The target is a DUF4139 domain-containing protein from Chloroflexota. The site bound here by an antibody Fv lies mostly across beta strands, where aromatic and other nonpolar side chains sit among charges of both signs.

Target sequence: MGDKRRIHYGYKIEIENLRDTPQTIFVRDHIPVPRDEQIKVKLEASEPKPSEQSNLNQLEWKMTINANSKQTIKYEFSVEHPRVMDVVGLP

Starting Fv: VH: EVKLVESGGGLVKPGGSLKLSCAASGFTDIFYYMSWVRQTPEKRLEWVVSIFPSGSIDYLDSVKGRFTVSRDNARNILYLQMTSLRSEDTAMYFCARFPLLGWYEENNEDVWGAGTSVTVSS VL: DVLMTQTPLSLPVSLGDQASISCRSSQTLVDFFGISYLDWFLQKPGQSPKLLIYKASNRASGVPDRFSGSGSGTDFTLKISRVEAEDLGVYYCFQRFYEPLTFGGGTKLEIK

Every structure and every effect on binding below came from computation, and none was measured in an experiment. Residues are numbered sequentially along each chain. Antibody residues carry a VH or VL label, and unlabelled residues belong to the target.

In the starting model, the VL loops lay along the strand from Arg5 to Tyr11. CDR-H2 faced His8, Lys42 and Glu44, while CDR-H3 reached across to Lys12, Glu47 and the stretch from Lys74 to Glu76. Each mutant was made from, and compared with, the best design so far, called the baseline.

## Mutant 1: VL F32I/F97W

VL Phe32 rested against Pro91. VL Phe97, in CDR-L3, touched Ile7 and Tyr9 and shared a backbone hydrogen bond with His8. The binder was changed by F32I/F97W, and what followed was an impairment of predicted binding.

The mutant could not be placed reliably on the target, so its contacts were unknown. Tryptophan may have been too bulky beside the strand, but the isoleucine could also have been responsible.

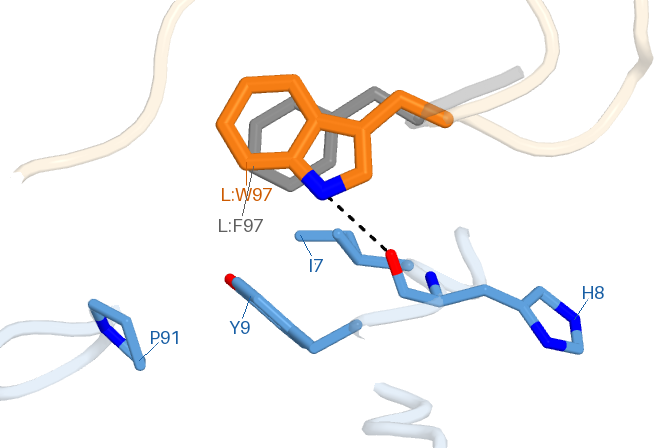
VL F97W with Ile7, His8, Tyr9 and Pro91, showing the old side chain in gray, the new one in orange and target residues in blue. These views use one predicted model apiece and draw its polar contacts as dashes; the text goes by what most predictions agree on, which may be fewer bonds.

## Mutant 2: VH S56V/G102D

VH Ser56 hydrogen-bonded to Lys42 and Glu44, while VH Gly102, in CDR-H3, just grazed Gly10 to Lys12, Lys74 and Tyr75. The S56V/G102D variant was predicted to bind the target far worse.

No trustworthy arrangement of the complex emerged. Valine cannot make serine's side-chain hydrogen bonds, and a glycine so near the target may leave little room for anything larger.

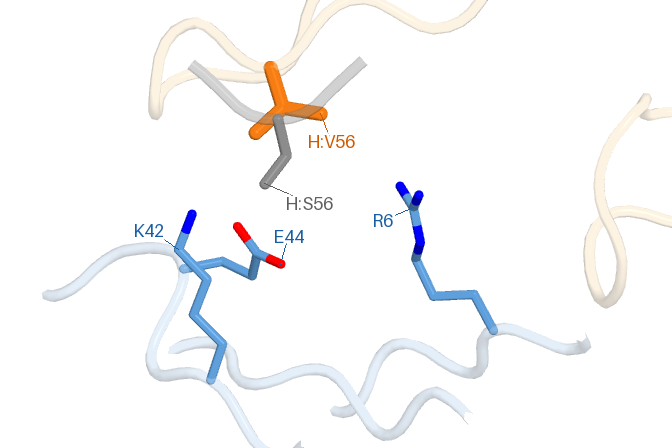
VH S56V beside Arg6, Lys42 and Glu44.

## Mutant 3: VH F52D/G102Q

This mutant put glutamine in place of the same glycine and aspartate in place of VH Phe52, which leaned on His8. Assessed against the target, it showed a large loss in computed affinity.

Again the binding geometry was uncertain. Both replacements of VH Gly102 had now fared badly, suggesting a tight space, although each came with a second mutation that could explain the loss.

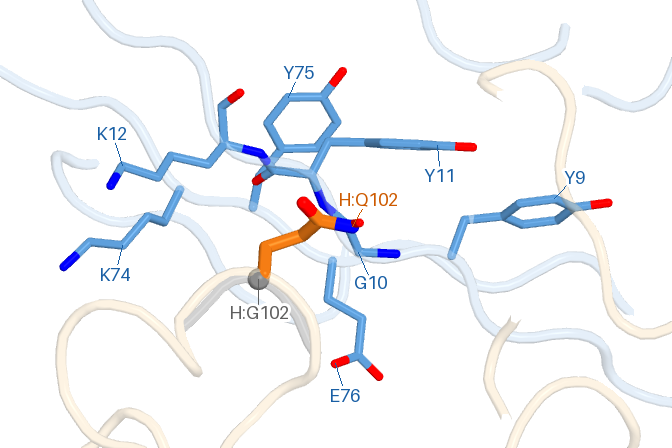
VH G102Q, overlaid on the baseline's pose, near Tyr9 to Lys12 and Lys74 to Glu76.

## Mutant 4: VH F31N/S56E

VH Phe31, in CDR-H1, lay against Glu47, and VH Ser56 still bonded to Lys42 and Glu44. In this binder, F31N/S56E boosted predicted binding, and the mutant became the baseline.

VH Asn31 kept the Glu47 contact and added a hydrogen bond, which a phenyl ring cannot offer. VH Glu56 formed a salt bridge with Arg6, despite sitting near the like charges of Glu44 and Glu80. Elsewhere, VL Tyr37 gained a bond to the Gly10 backbone, and VH Trp103 left Ala45 and Ser46. Better polar pairing probably helped, though the two mutations' shares could not be separated.

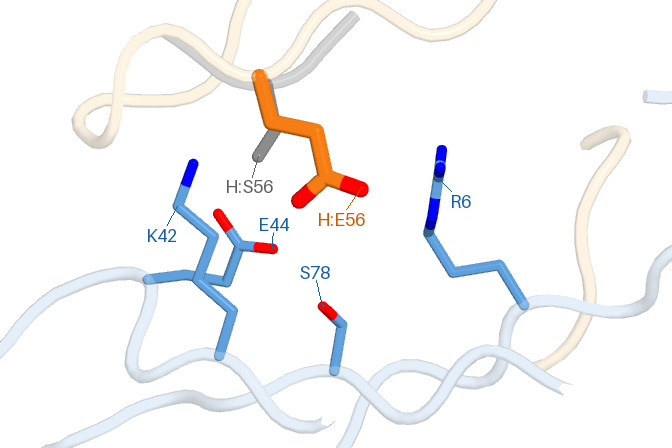
VH S56E among Arg6, Lys42, Glu44 and Ser78.

## Mutant 5: VH S54F and VL L101F

VH Ser54 touched Lys42 and hydrogen-bonded to Glu44, whereas VL Leu101, in CDR-L3, had no lasting contact with the target. With phenylalanine at both positions, the modelled complex strengthened. Both mutations joined VH F31N/S56E in the baseline.

VH Phe54 spread over Leu43, Glu44, Ala45, Ser46 and Lys49, and its backbone bonded to that of Glu44. VL Phe101 reached His8, while VH Glu56 gained a salt bridge with Lys42. The larger rings plausibly covered surface that serine and leucine had left open, and either or both may have driven the gain.

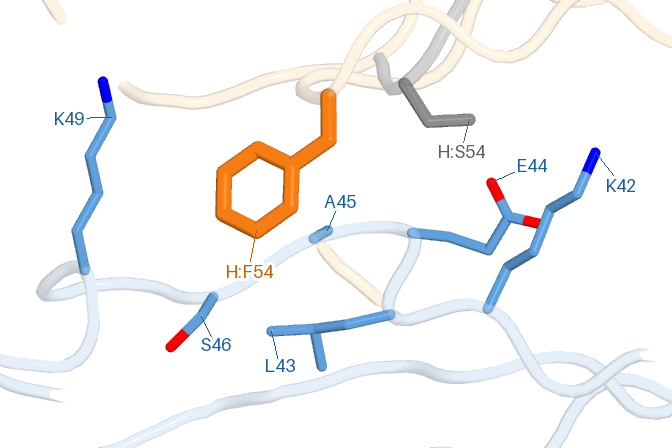
VH S54F alongside Lys42 to Ser46 and Lys49.

## Mutant 6: VL F33T/Y37W

In CDR-L1, VL Phe33 contacted Tyr11 and Pro91, and VL Tyr37 lay against Tyr9 while bonding to the Gly10 backbone. In terms of predicted binding, F33T/Y37W made the binder inferior to the baseline.

Neither new residue held a consistent contact. Threonine was probably too short to replace the ring, and tryptophan, though aromatic, lacks tyrosine's hydroxyl.

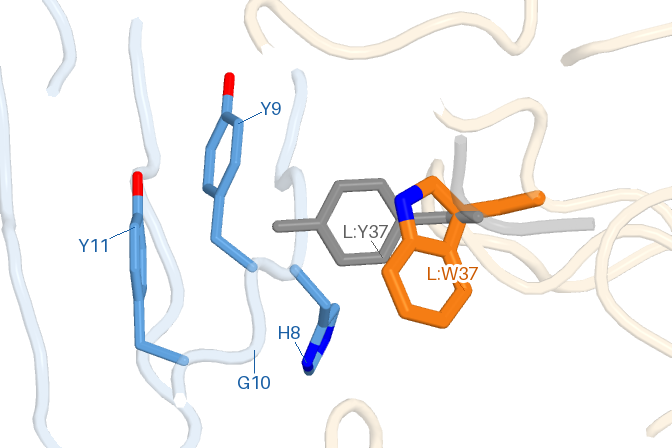
VL Y37W next to His8, Tyr9, Gly10 and Tyr11.

## Mutant 7: VL I35V/E99Y

VL Ile35 touched Tyr11. VL Glu99 held Arg6 through both a backbone hydrogen bond and a salt bridge, and it also bonded to His8. After the change to I35V/E99Y, computed binding was impaired.

VL Val35 still reached Tyr11. VL Tyr99 kept the backbone bond, lay along Arg6 to His8 and found a hydrogen bond to Glu44, but the salt bridge and His8 bond were gone. The new contacts may have been a poor trade for the charge pair, though the smaller valine could also have cost something.

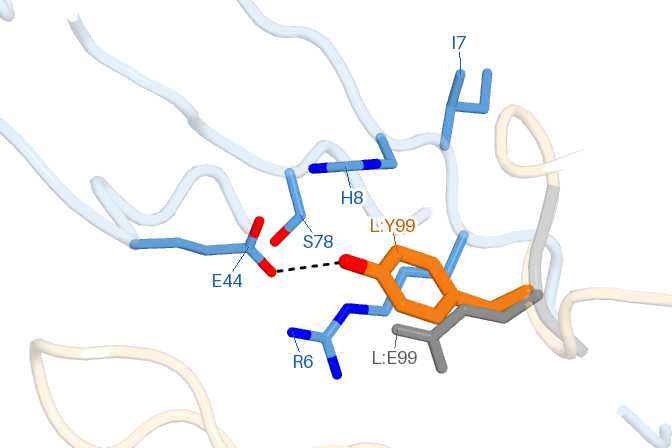
VL E99Y with Arg6, Ile7, His8, Glu44 and Ser78.

## Mutant 8: VL F32R/F97L

VL Phe32 sat on Pro91, and VL Phe97 ran along Ile7, His8 and Tyr9. The F32R/F97L variant was expected to bind about as well as the baseline, which stayed unchanged.

VL Arg32 retained Pro91 and added a hydrogen bond to the Leu90 backbone. VL Leu97 preserved the contacts with Ile7 and Tyr9 and the backbone bond to His8. Neither position seemed to require a ring. That fitted the idea that tryptophan had been too large in mutant 1, without proving it.

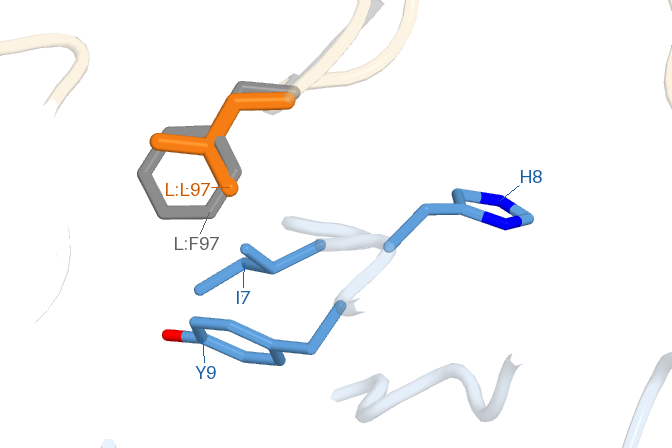
VL F97L against Ile7, His8 and Tyr9.

## Mutant 9: VH L100I and VL Q27R

VH Leu100, in CDR-H3, nestled against Ala45, Ser46, Glu47 and Lys74, while VL Gln27 hydrogen-bonded to Arg5. For the variant with isoleucine and arginine in their places, the calculation gave a large loss in affinity.

VH Ile100 touched Glu76 instead of leucine's partners, and VL Arg27 put a positive charge beside Arg5. Isoleucine branches closer to the backbone than leucine does, so a poorer fit and charge repulsion were both plausible causes.

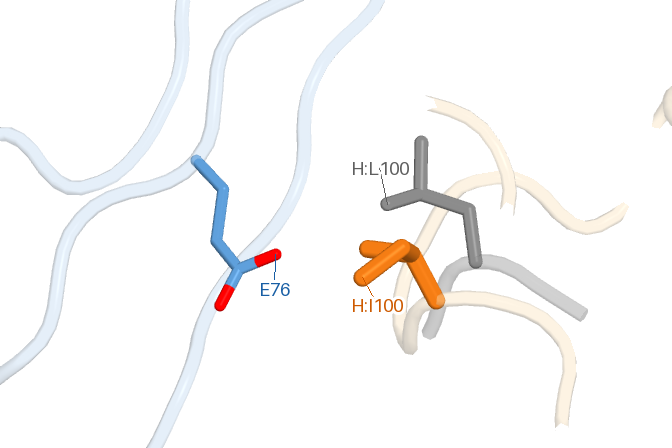
VH L100I near Glu76, with the baseline binder overlaid on the mutant's pose.

## Mutant 10: VH N31R and VL E99Q

VH Asn31 contacted Glu47, and VL Glu99 was paired with Arg6 and His8. Together, N31R and E99Q sharply reduced predicted binding.

VH Arg31 found no stable partner, even though its charge might have suited Glu47. VL Gln99 kept the backbone bond to Arg6 but lost the salt bridge and the His8 contacts. Since glutamine is close to glutamate in shape, the missing charge was a likely contributor. VH Leu100 also slipped off Ser46 and Glu47.

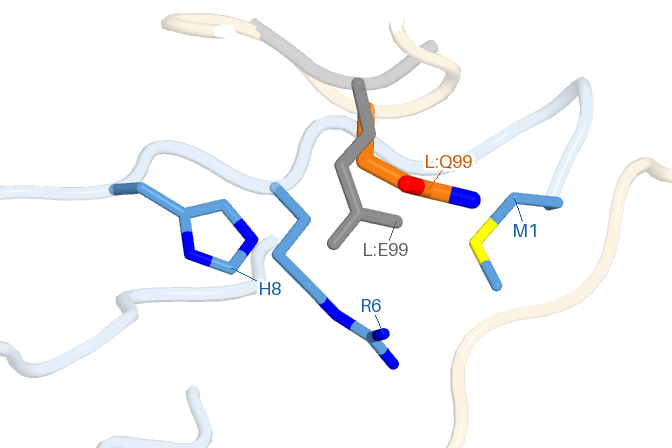
VL E99Q beside Met1, Arg6 and His8.

## Mutant 11: VH F54L/E56M

VH Phe54 covered Leu43 to Ser46 and Lys49, and VH Glu56 paired with Lys42 while touching Glu44. Owing to F54L/E56M, the modelled complex weakened greatly.

The antibody shifted on the target. VH Leu54 now met Ala45 to Glu47, Lys74 and Glu76, and VH Met56 lay against His8 and Glu44 with no salt bridge. Neighbouring VH Phe52, Pro53 and Asp58 each lost contacts. The ring, the acid or both may therefore have helped hold CDR-H2 in position.

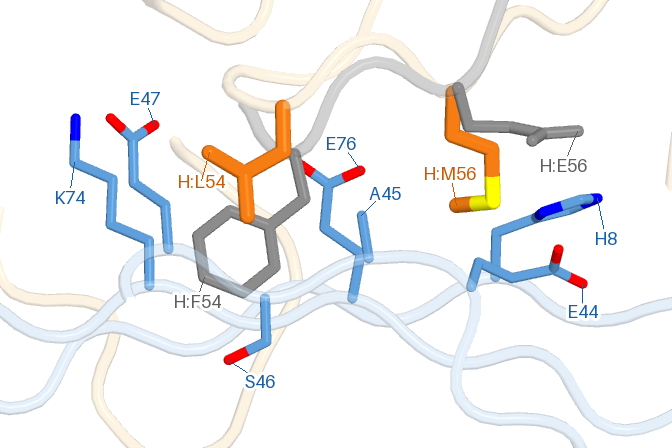
VH F54L/E56M with His8, Glu44 to Glu47, Lys74 and Glu76, the baseline binder overlaid on the mutant's pose.

## Mutant 12: VH F54R and VL E99Q

Here arginine replaced VH Phe54 on its patch around Ala45, and glutamine again replaced VL Glu99, the partner of Arg6 and His8. By prediction, these mutations made the binder far inferior to the baseline.

VH Arg54 touched only Glu44. VL Gln99 kept its His8 hydrogen bond this time but still lacked the salt bridge. The loss probably reflected reduced coverage, the missing charge pair, or both.

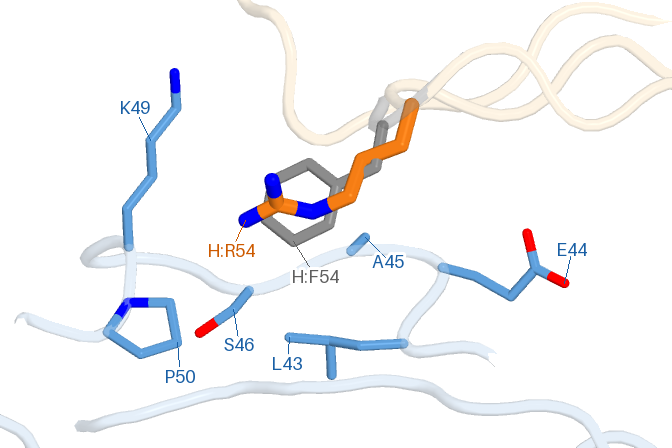
VH F54R alongside Leu43 to Ser46, Lys49 and Pro50.

## Mutant 13: VL Q27Y/F33V

VL Gln27 bonded to Arg5, and VL Phe33 spanned Tyr11 and Pro91. Changing the binder by Q27Y/F33V led to poorer predicted binding.

VL Tyr27 merely brushed Arg5, and VL Val33 reached Tyr11 but not Pro91. A new backbone bond between VL Phe32 and Pro91 apparently did not compensate. As in mutant 6, shrinking VL Phe33 accompanied a loss, though neither mutant isolated it.

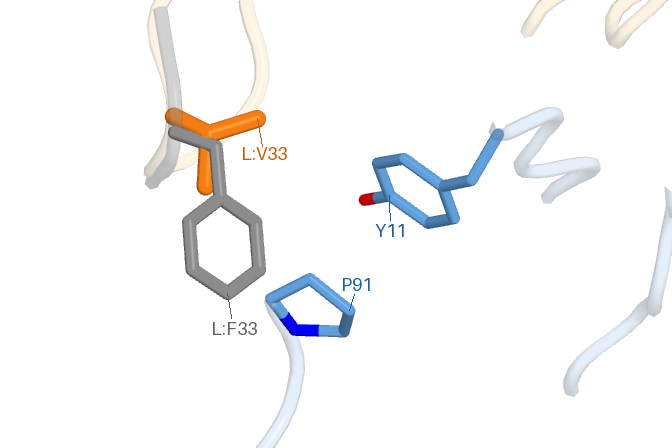
VL F33V with Tyr11 and Pro91.

## Mutant 14: VH N31F/E56D

VH Asn31, which touched Glu47, reverted to phenylalanine, and VH Glu56, paired with Lys42, was shortened to aspartate. The N31F/E56D variant was computed to bind about as well, and the baseline was kept.

VH Asp56 preserved the Lys42 salt bridge, while VH Phe31 made no persistent contact. Either acid thus seemed workable, and VH Asn31 appeared dispensable in this setting, unless the two changes offset each other.

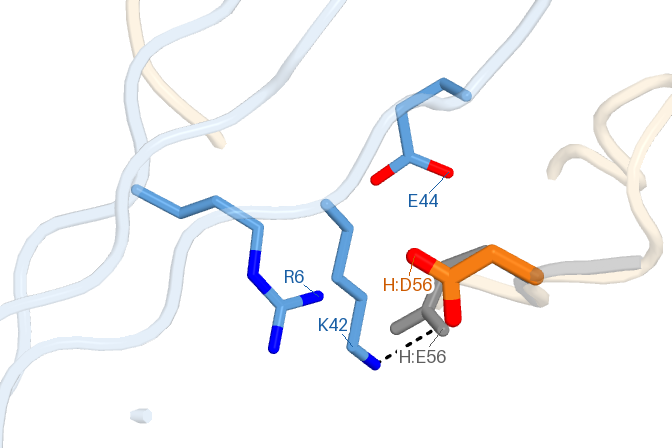
VH E56D among Arg6, Lys42 and Glu44.

## Mutant 15: VH L101Y and VL Y98R

VH Leu101 sat against Gly10 and Lys74 to Glu76, and VL Tyr98 rested on Arg5 and Ile7. Evaluated against the target, the variant carrying L101Y and Y98R showed a steep loss in predicted affinity.

Its placement was too uncertain for contacts to explain the result. Tyrosine might have crowded the strands, and arginine might have been repelled by Arg5.

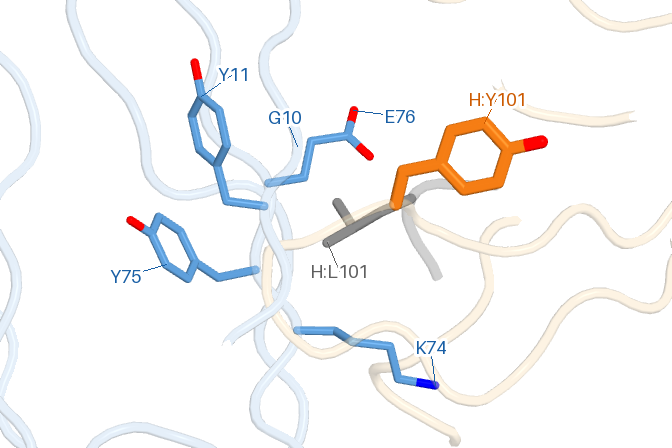
VH L101Y, overlaid on the baseline's pose, near Gly10, Tyr11 and Lys74 to Glu76.

## The best design and what the target wants

The best design was mutant 5, carrying VH F31N/S54F/S56E and VL L101F. It was predicted to bind far better than the starting Fv, with moderate confidence in the modelled interface.

Final Fv: VH: EVKLVESGGGLVKPGGSLKLSCAASGFTDINYYMSWVRQTPEKRLEWVVSIFPFGEIDYLDSVKGRFTVSRDNARNILYLQMTSLRSEDTAMYFCARFPLLGWYEENNEDVWGAGTSVTVSS VL: DVLMTQTPLSLPVSLGDQASISCRSSQTLVDFFGISYLDWFLQKPGQSPKLLIYKASNRASGVPDRFSGSGSGTDFTLKISRVEAEDLGVYYCFQRFYEPFTFGGGTKLEIK

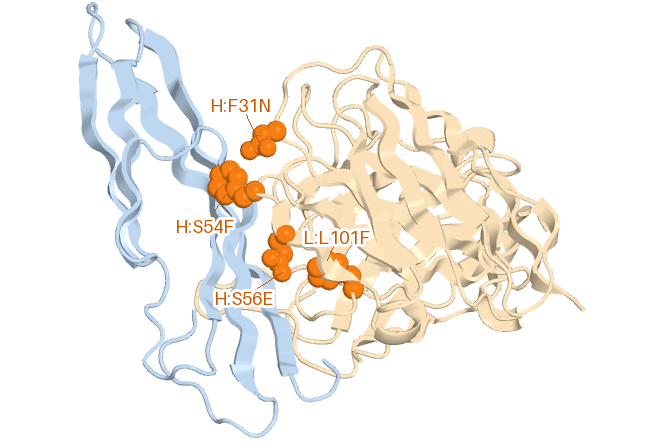
The whole final complex, with the target in pale blue, the binder in pale orange and side chains that differ from the start as orange spheres.

Because the mutations came in pairs, preferences at single positions remain inferences. Along the strand from Arg5 to Tyr11, the predictions favored backbone hydrogen bonds from CDR-L3, with phenylalanine or leucine at VL 97 and glutamate at VL 99 to pair with Arg6. Around these, they favored aromatic contacts from VL Phe33, Tyr37, Tyr98 and Phe101, and a neutral hydrogen-bonding glutamine at VL 27.

On the VH side, they favored a broad ring at position 54 over Leu43 to Ser46, and an acid at 56 facing Lys42. VH Phe52, Leu100 and Leu101 supplied close nonpolar contact, with glycine retained at VH 102. Salt bridges from VH Asp58, VH Glu105 and VL Arg96 also featured in the final model but were never tested. VH 31 and VL 32 tolerated some variation.

The predictions argued against adding bulk at VH 101 or 102, shrinking the rings at VH 54 or VL 33, removing the acids at VH 56 or VL 99, and placing a positive charge near Arg5.